Nanobody variants against a bacterial DUF1795 domain-containing protein

The target is a bacterial DUF1795 domain-containing protein: MTHEQHMILLKQHGQTAMGFDQDKAQHHFTLTANGGIIQVTALNPADQMTRDAIQQHLQQIAVAFGRGDFDKPLVTHGEVPPGVSAMQRHKDEITYTYEPLDRGGLVLIATSNADALQAIHDFLQYQIREHATGESPTVQK

The starting nanobody, numbered sequentially along its chain, is: EVQLVESGGGLVQTGDSLRLSCAASGSIDDFLMIAWFRQAPGKQRELVARVIGGIITSYADFAKVRFTISRDTAKQTVYLQMSSLRPEDTAVYYCAVRDLSGDYWGQGTQVTVSS

The predicted pose of the binder on its target:
Amino acid sequence: MTHEQHMILLKQHGQTAMGFDQDKAQHHFTLTANGGIIQVTALNPADQMTRDAIQQHLQQIAVAFGRGDFDKPLVTHGEVPPGVSAMQRHKDEITYTYEPLDRGGLVLIATSNADALQAIHDFLQYQIREHATGESPTVQK
Amino acid sequence: EVQLVESGGGLVQTGDSLRLSCAASGSIDDFLMIAWFRQAPGKQRELVARVIGGIITSYADFAKVRFTISRDTAKQTVYLQMSSLRPEDTAVYYCAVRDLSGDYWGQGTQVTVSS
């Protein structure tokens, strides 16, 4: 599979799982000292439909991840992402909090458990690679 | 238990600047969220500015140009720099933080902007 074919499939599976056009949104994945941040925003400030779909999606994944349900990443990527098994085992020690932003929103991920923290970082590093978003794969402060 | 004490409020004129301070009893590097809210009489408390995960700064529309949230880790202090103040900015301003245990609020500081 070529890189271009992989990105097309990722976009198609992402549209199915997330409910918005991936070409109209920007993803950012940030590793933090206590966990990380999944941020999604609409590229066009006036695109209320994409913004609202992003917000609905992020609220849904905050709830789903909190209960150990990672079906949406599986559908998007066609595999269980790195870190998911440990995040599921430690689900009671991880918080996922949705926060709105002007053009979308974010999920703030936090834990005090060291194994959960490493799993969250593995998961976010995988997301940076798979979405080709270009962020630093290191913990930001 | 985190203790927060706001200060720096007062009576000012339209167009003035004012810096609010919020002294925290714990390390402000450890907070998941740091925020300023305000509440005018008879209105709901509304977000002014926040820092999420120590990295992402977000402002309400009315604050985007005129207000700046910042912090000084050495002093365990959060700031809200307000400029070009207007009578509609009159409110009690609250500092708030979140850690893994929950949310904590200060008692508030009054800002009154006269014509």

All structures and binding outcomes here are computational predictions, and none has been measured.

What does Ile52Asn do in the binder's CDR2? Predicted affinity is far lower, so the starting design remains the current lead. Ile52 rests against the target's Leu106 and Leu108, whereas the variant cannot be placed reliably. A polar amide is probably a poor partner for these two hydrophobic strand residues.

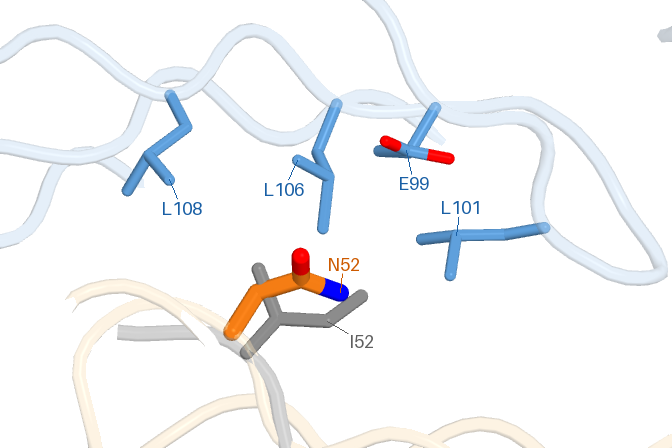
Ile52Asn near target Glu99, Leu101, Leu106 and Leu108, with the old side chain in gray, the new one in orange and target residues in blue. Here and below, any dashes link polar atoms that lie close in one sampled model; only those that persist from model to model count as bonds in the text.

How does Ile55Glu + Tyr59Glu, both in CDR2, compare? The modelled interface deteriorates sharply, and the lead stands. Glu55 keeps the contact with the target's Gln140 and adds Thr30, while binder Ile56 reaches Gln39. Glu59 brushes the target's Asp102, where tyrosine had no steady partner. Burying a charge at 55 or bringing two acids together could each outweigh the added contacts.

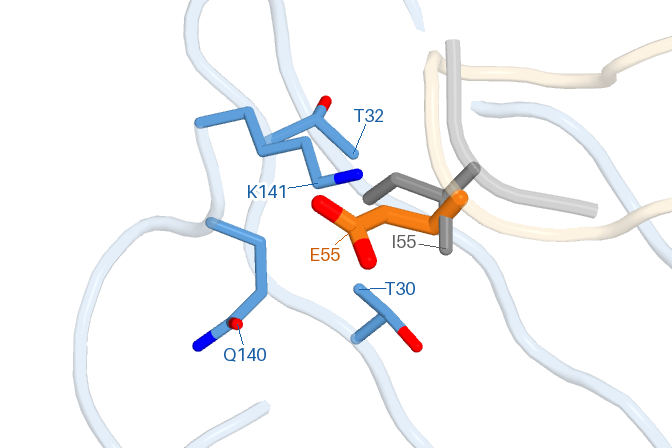
Ile55Glu beside target Thr30, Thr32, Gln140 and Lys141.

What follows from Asp30Ala + Ile56Val, in CDR1 and CDR2? Predicted affinity is higher, and this variant becomes the current lead. Asp30 only grazed the target's Asn34, but Ala30 hydrogen-bonds to it through the backbone. Val56 keeps target Leu106 and lets go of Ile37, while binder Ile55 picks up Ile37 and Lys141. Smaller side chains may let the loops settle closer, though neither mutation is tested alone.

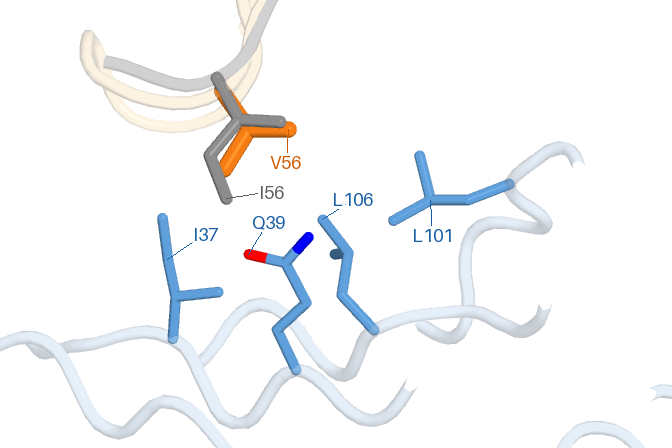
Ile56Val beside target Ile37, Gln39, Leu101 and Leu106.

What happens when CDR2 takes Arg50Gly + Gly53Pro + Ile55Leu + Val56Thr? Predicted affinity falls steeply, and the mutations are dropped. No dependable binding arrangement emerges. In the lead, Arg50 forms a salt bridge with the target's Glu99 and a hydrogen bond to the backbone of Pro100, and glycine can do neither. Proline also restricts the loop, and threonine brings a hydroxyl toward target Leu106, so several causes are plausible.

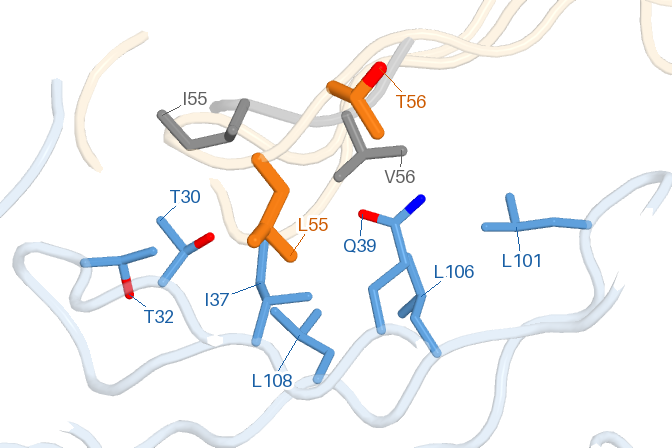
Ile55Leu and Val56Thr, with the variant laid onto the earlier design's pose, near target Thr30, Ile37, Gln39 and Leu106.

What is the effect of Leu100Phe in CDR3? The modelled interface improves, making this the current lead. Phenylalanine keeps leucine's contacts with the target's Ala110, Thr111 and Ser112 and extends to Asn34. The gain belongs to this one mutation, probably because a broad ring covers more of this patch of small and polar residues.

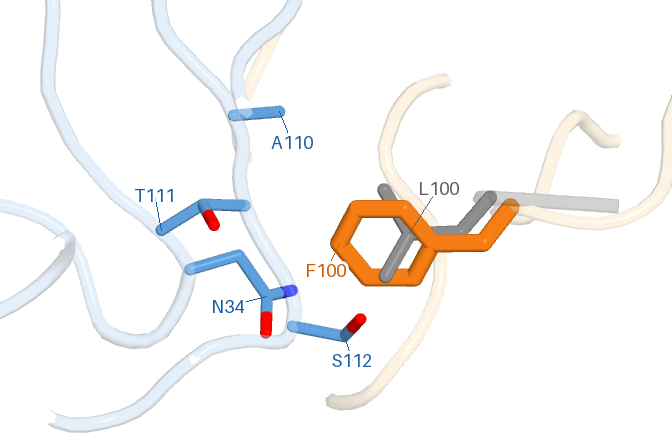
Leu100Phe beside target Asn34, Ala110, Thr111 and Ser112.

How does Gly53Ser + Phe100Met fare? Predicted affinity is lower, so Gly53 and Phe100 stay. Serine, like glycine, only skims the target's Thr32, Ile37 and Leu108. Methionine holds Ala110 and Thr111 but loses Asn34 and Ser112, and binder Val56 loses a contact with Ile37 that it has regained in the lead. Giving up the ring is the likelier cause, although serine may contribute.

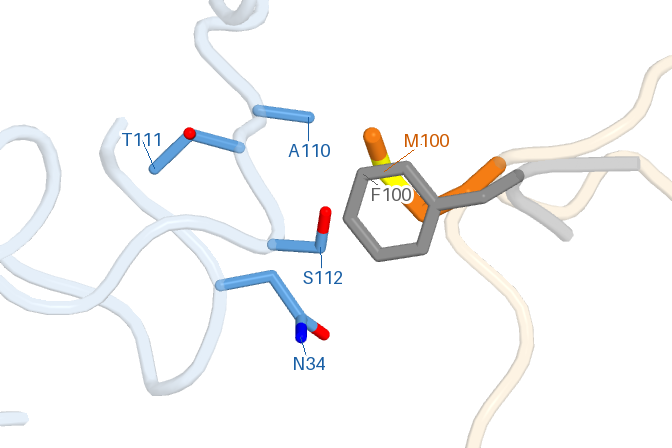
Phe100Met beside target Asn34, Ala110, Thr111 and Ser112.

What comes of Ala30Thr + Leu32Phe + Val56Tyr + Phe100Tyr, spread across all three CDRs? The modelled interface deteriorates severely, leaving the lead unchanged. The variant has no trustworthy placement. In the lead, Ala30, Leu32 and Phe100 converge on the target's Asn34, while Val56 lies against Ile37 and Leu106. Every replacement is larger, which suggests crowding without showing where.

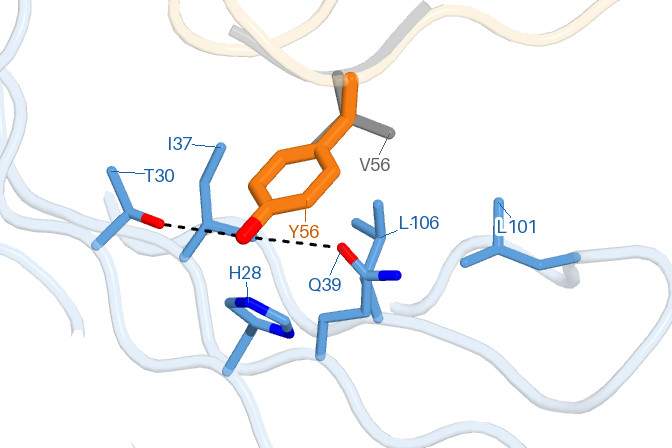
Val56Tyr near target Thr30, Ile37, Gln39 and Leu106.

Where does Asp29Thr + Ile55Asp leave the design? Predicted affinity is much lower, and neither mutation is kept. Thr29 loses aspartate's faint contact with the target's Asn34. Ile55 spans target Thr30, Ile37, Gln140 and Lys141, but Asp55 holds only Thr30, now with a hydrogen bond. That bond probably cannot repay the lost packing and the cost of pulling a carboxylate out of water.

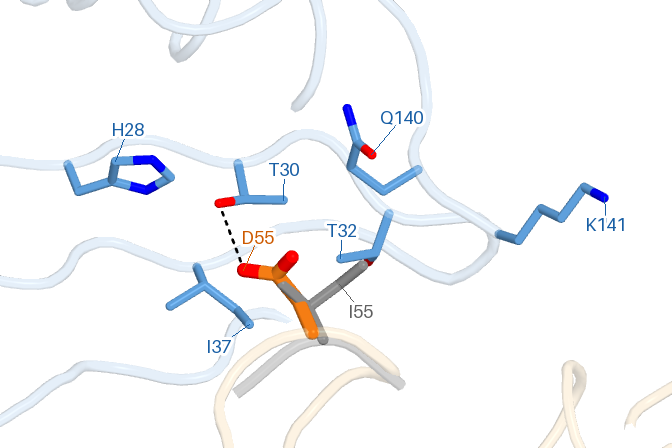
Ile55Asp near target Thr30, Ile37, Gln140 and Lys141.

What does Ser58Ala do in CDR2? Predicted affinity is about the same, and the lead keeps serine. Either residue makes only glancing contact with the target's Leu101, so the hydroxyl appears to contribute little.

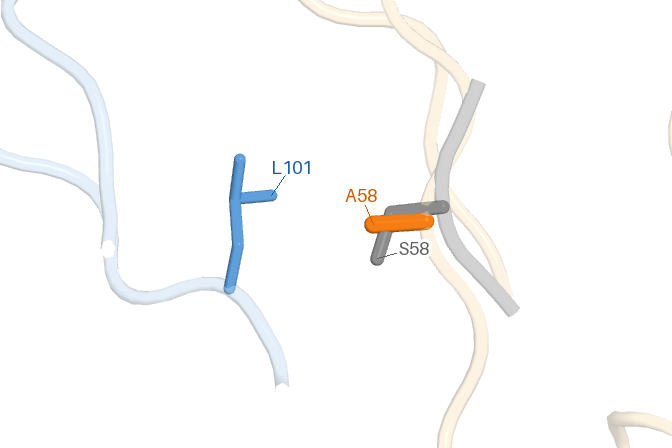
Ser58Ala beside target Leu101.

What is the result of Leu32Ser + Ile52Val + Gly54Arg + Ser58Asp? The modelled interface is far poorer, so the lead holds. The variant's position on the target is uncertain. The first two mutations shrink side chains that meet target Asn34 and Ala110, and Leu106 and Leu108, respectively. Arg54 puts a positive charge where glycine sat near Lys141, and Asp58 puts an acid near Leu101. Any of these could matter.

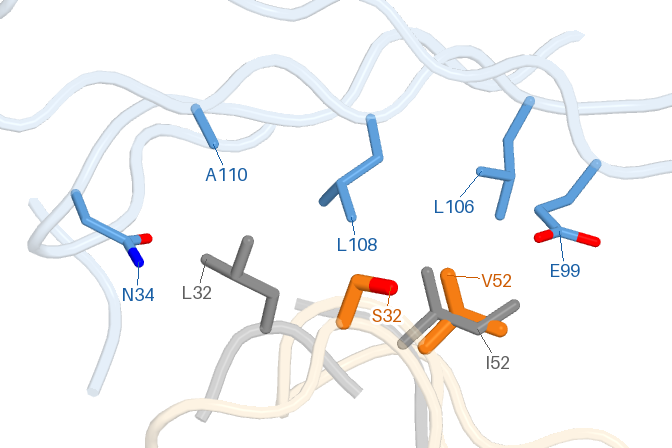
Ile52Val and Leu32Ser near target Asn34, Leu106, Leu108 and Ala110.

How does Met33Ile + Ser58Ala + Arg98Lys + Asp99Thr, touching each CDR, turn out? Predicted affinity rises, and all four mutations enter the current lead. Ile33 keeps methionine's contact with the target's Glu99 and adds Leu108. Lys98 gives up arginine's salt bridge to Glu99 and just reaches Thr97, so that bridge appears dispensable here. Ala58 still brushes Leu101, and binder position 99 has no steady partner before or after. Extra hydrophobic packing at 33 is a plausible explanation, but no variant isolates it.

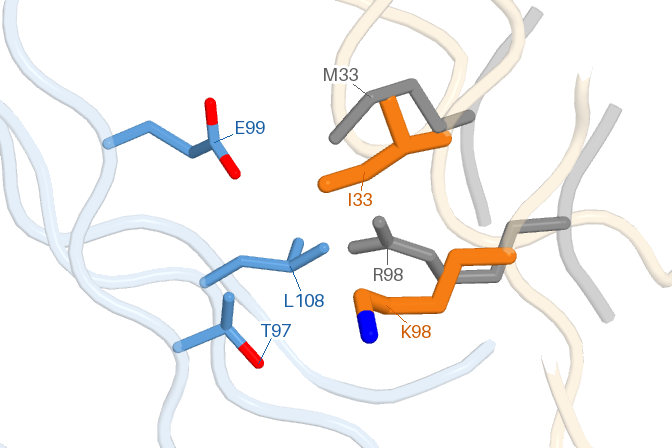
Met33Ile and Arg98Lys beside target Thr97, Glu99 and Leu108.

What happens with Arg50Leu + Lys98Arg, in CDR2 and CDR3? The modelled interface deteriorates greatly, and the pair is set aside. Leu50 scarcely meets the target's Glu99, losing both the salt bridge and the hydrogen bond to Pro100, and binder Ile33 also loses Glu99. The restored Arg98 only skims Thr97, as lysine did, so it does not seem to substitute for Arg50.

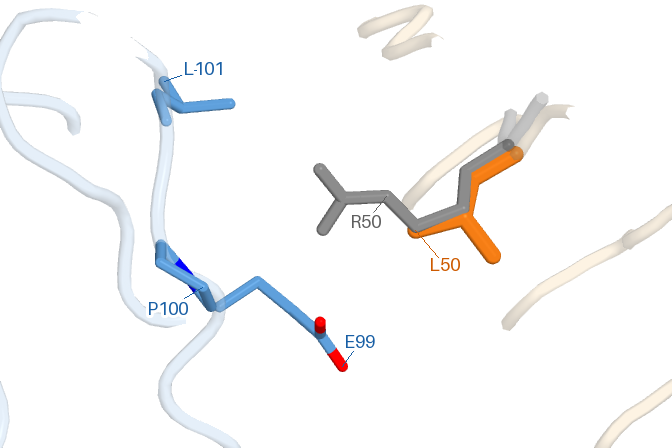
Arg50Leu beside target Glu99, Pro100 and Leu101.

How does CDR2 respond to Ile52Met + Gly54Asp? Predicted affinity drops a long way, and the lead is retained. The complex cannot be modelled with confidence. In the lead, Ile52 fits against the target's Glu99, Leu106 and Leu108. Methionine is hydrophobic too, but longer and unbranched, so shape may matter. Alternatively, the loop may need glycine's flexibility at 54, even with target Lys141 nearby to attract an acid.

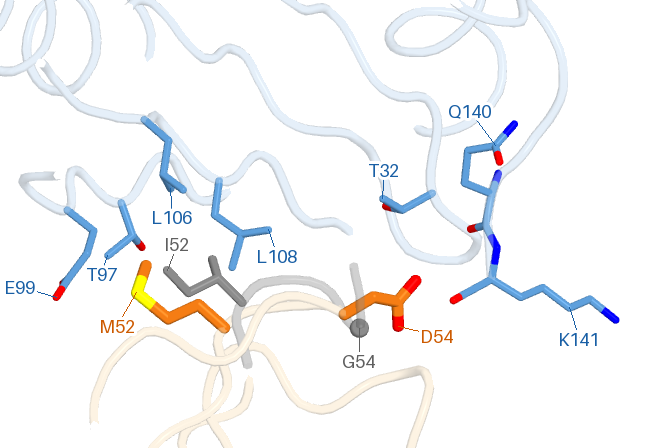
Ile52Met and Gly54Asp near target Glu99, Leu106, Leu108 and Lys141.

What about Ile52Thr + Val56Leu in the same loop? Predicted affinity is lower, and the lead stays as it is. Thr52 keeps isoleucine's partners and adds a hydrogen bond to the target's Glu99, while Leu56 adds Gln39. Binder Arg50 gains packing with Glu99 and Ile55 with Thr32, although Ile33 loses Glu99. These mostly added contacts do not explain the decline; weaker hydrophobic burial at 52 is one possibility.

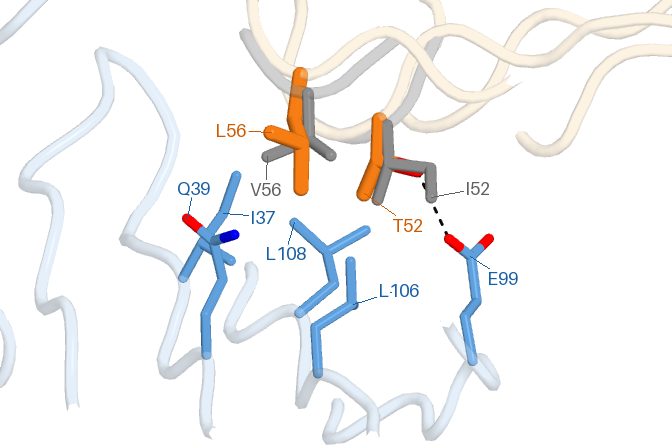
Ile52Thr and Val56Leu beside target Ile37, Gln39, Glu99, Leu106 and Leu108.

What does Leu32Ile + Arg50Asn bring? The modelled interface deteriorates drastically, and both mutations are discarded. No reliable complex is found. Asparagine is uncharged and probably too short to reproduce arginine's bonds to the target's Glu99 and Pro100. Isoleucine's earlier branching could also disturb the fit against Asn34 and Ala110.

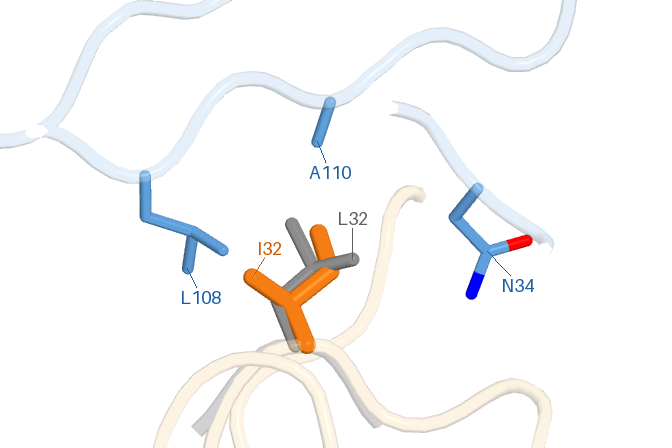
Leu32Ile near target Asn34, Leu108 and Ala110.

What does Arg50Tyr do by itself? Predicted affinity is far lower, so Arg50 remains. Tyrosine makes only marginal contact with the target's Glu99 and Pro100, forming neither of arginine's bonds. This single mutation suggests that the site needs arginine's charge and hydrogen-bond donors, which bulk and a hydroxyl cannot replace.

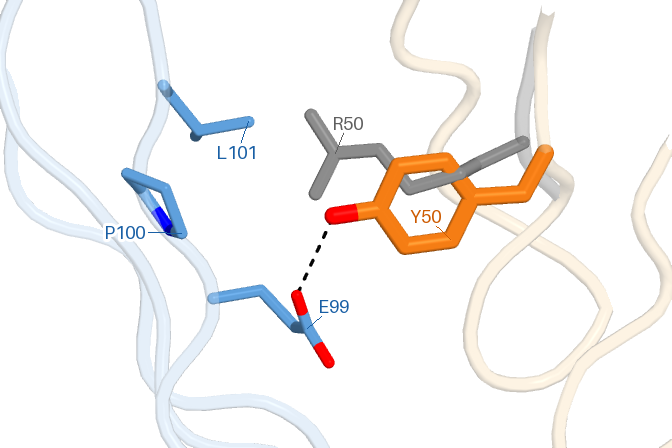
Arg50Tyr beside target Glu99, Pro100 and Leu101.

The best design overall carries Asp30Ala + Met33Ile + Ile56Val + Ser58Ala + Arg98Lys + Asp99Thr + Leu100Phe. Its interface is modelled with confidence, and its predicted affinity is far higher than at the start.

Its sequence is: EVQLVESGGGLVQTGDSLRLSCAASGSIDAFLIIAWFRQAPGKQRELVARVIGGIVTAYADFAKVRFTISRDTAKQTVYLQMSSLRPEDTAVYYCAVKTFSGDYWGQGTQVTVSS

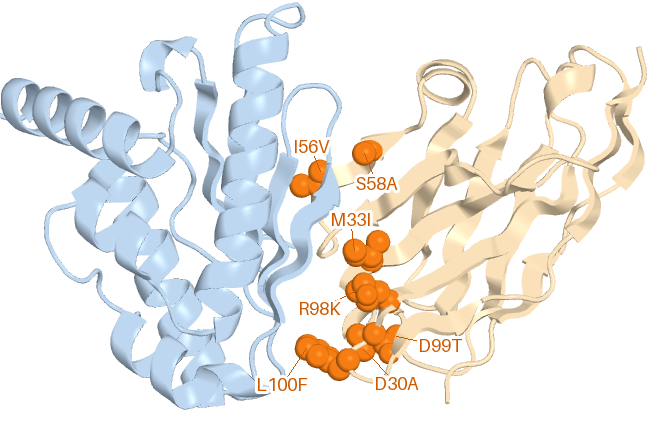
The whole final complex, with the target in pale blue, the binder in pale orange and side chains that differ from the start as orange spheres.

For this target, the predictions favor a charged anchor beside a closely fitted hydrophobic patch. Binder Arg50 supplies the anchor at target Glu99 and Pro100. Branched aliphatic residues, Ile33, Ile52 and Val56, cover the target's strands around Ile37, Leu106 and Leu108, while Ile55 reaches Thr30, Gln140 and Lys141. Leu32 and the aromatic Phe100 meet target Asn34 and Ala110, with the ring extending over Thr111 and Ser112. Framework Lys64 pairs with target Asp102, although binder Asp61 sits nearby with the same charge as that aspartate; neither position is varied. Position 58 accepts serine or alanine.

The predictions most clearly disfavor replacing Arg50 or putting asparagine at 52. On evidence from combined mutations, they also discourage acids at 55, replacing Leu32 or the glycines at 53 and 54, and enlarging several contact residues at once. Trading hydrophobic packing for an extra hydrogen bond is not favored in either variant that does so.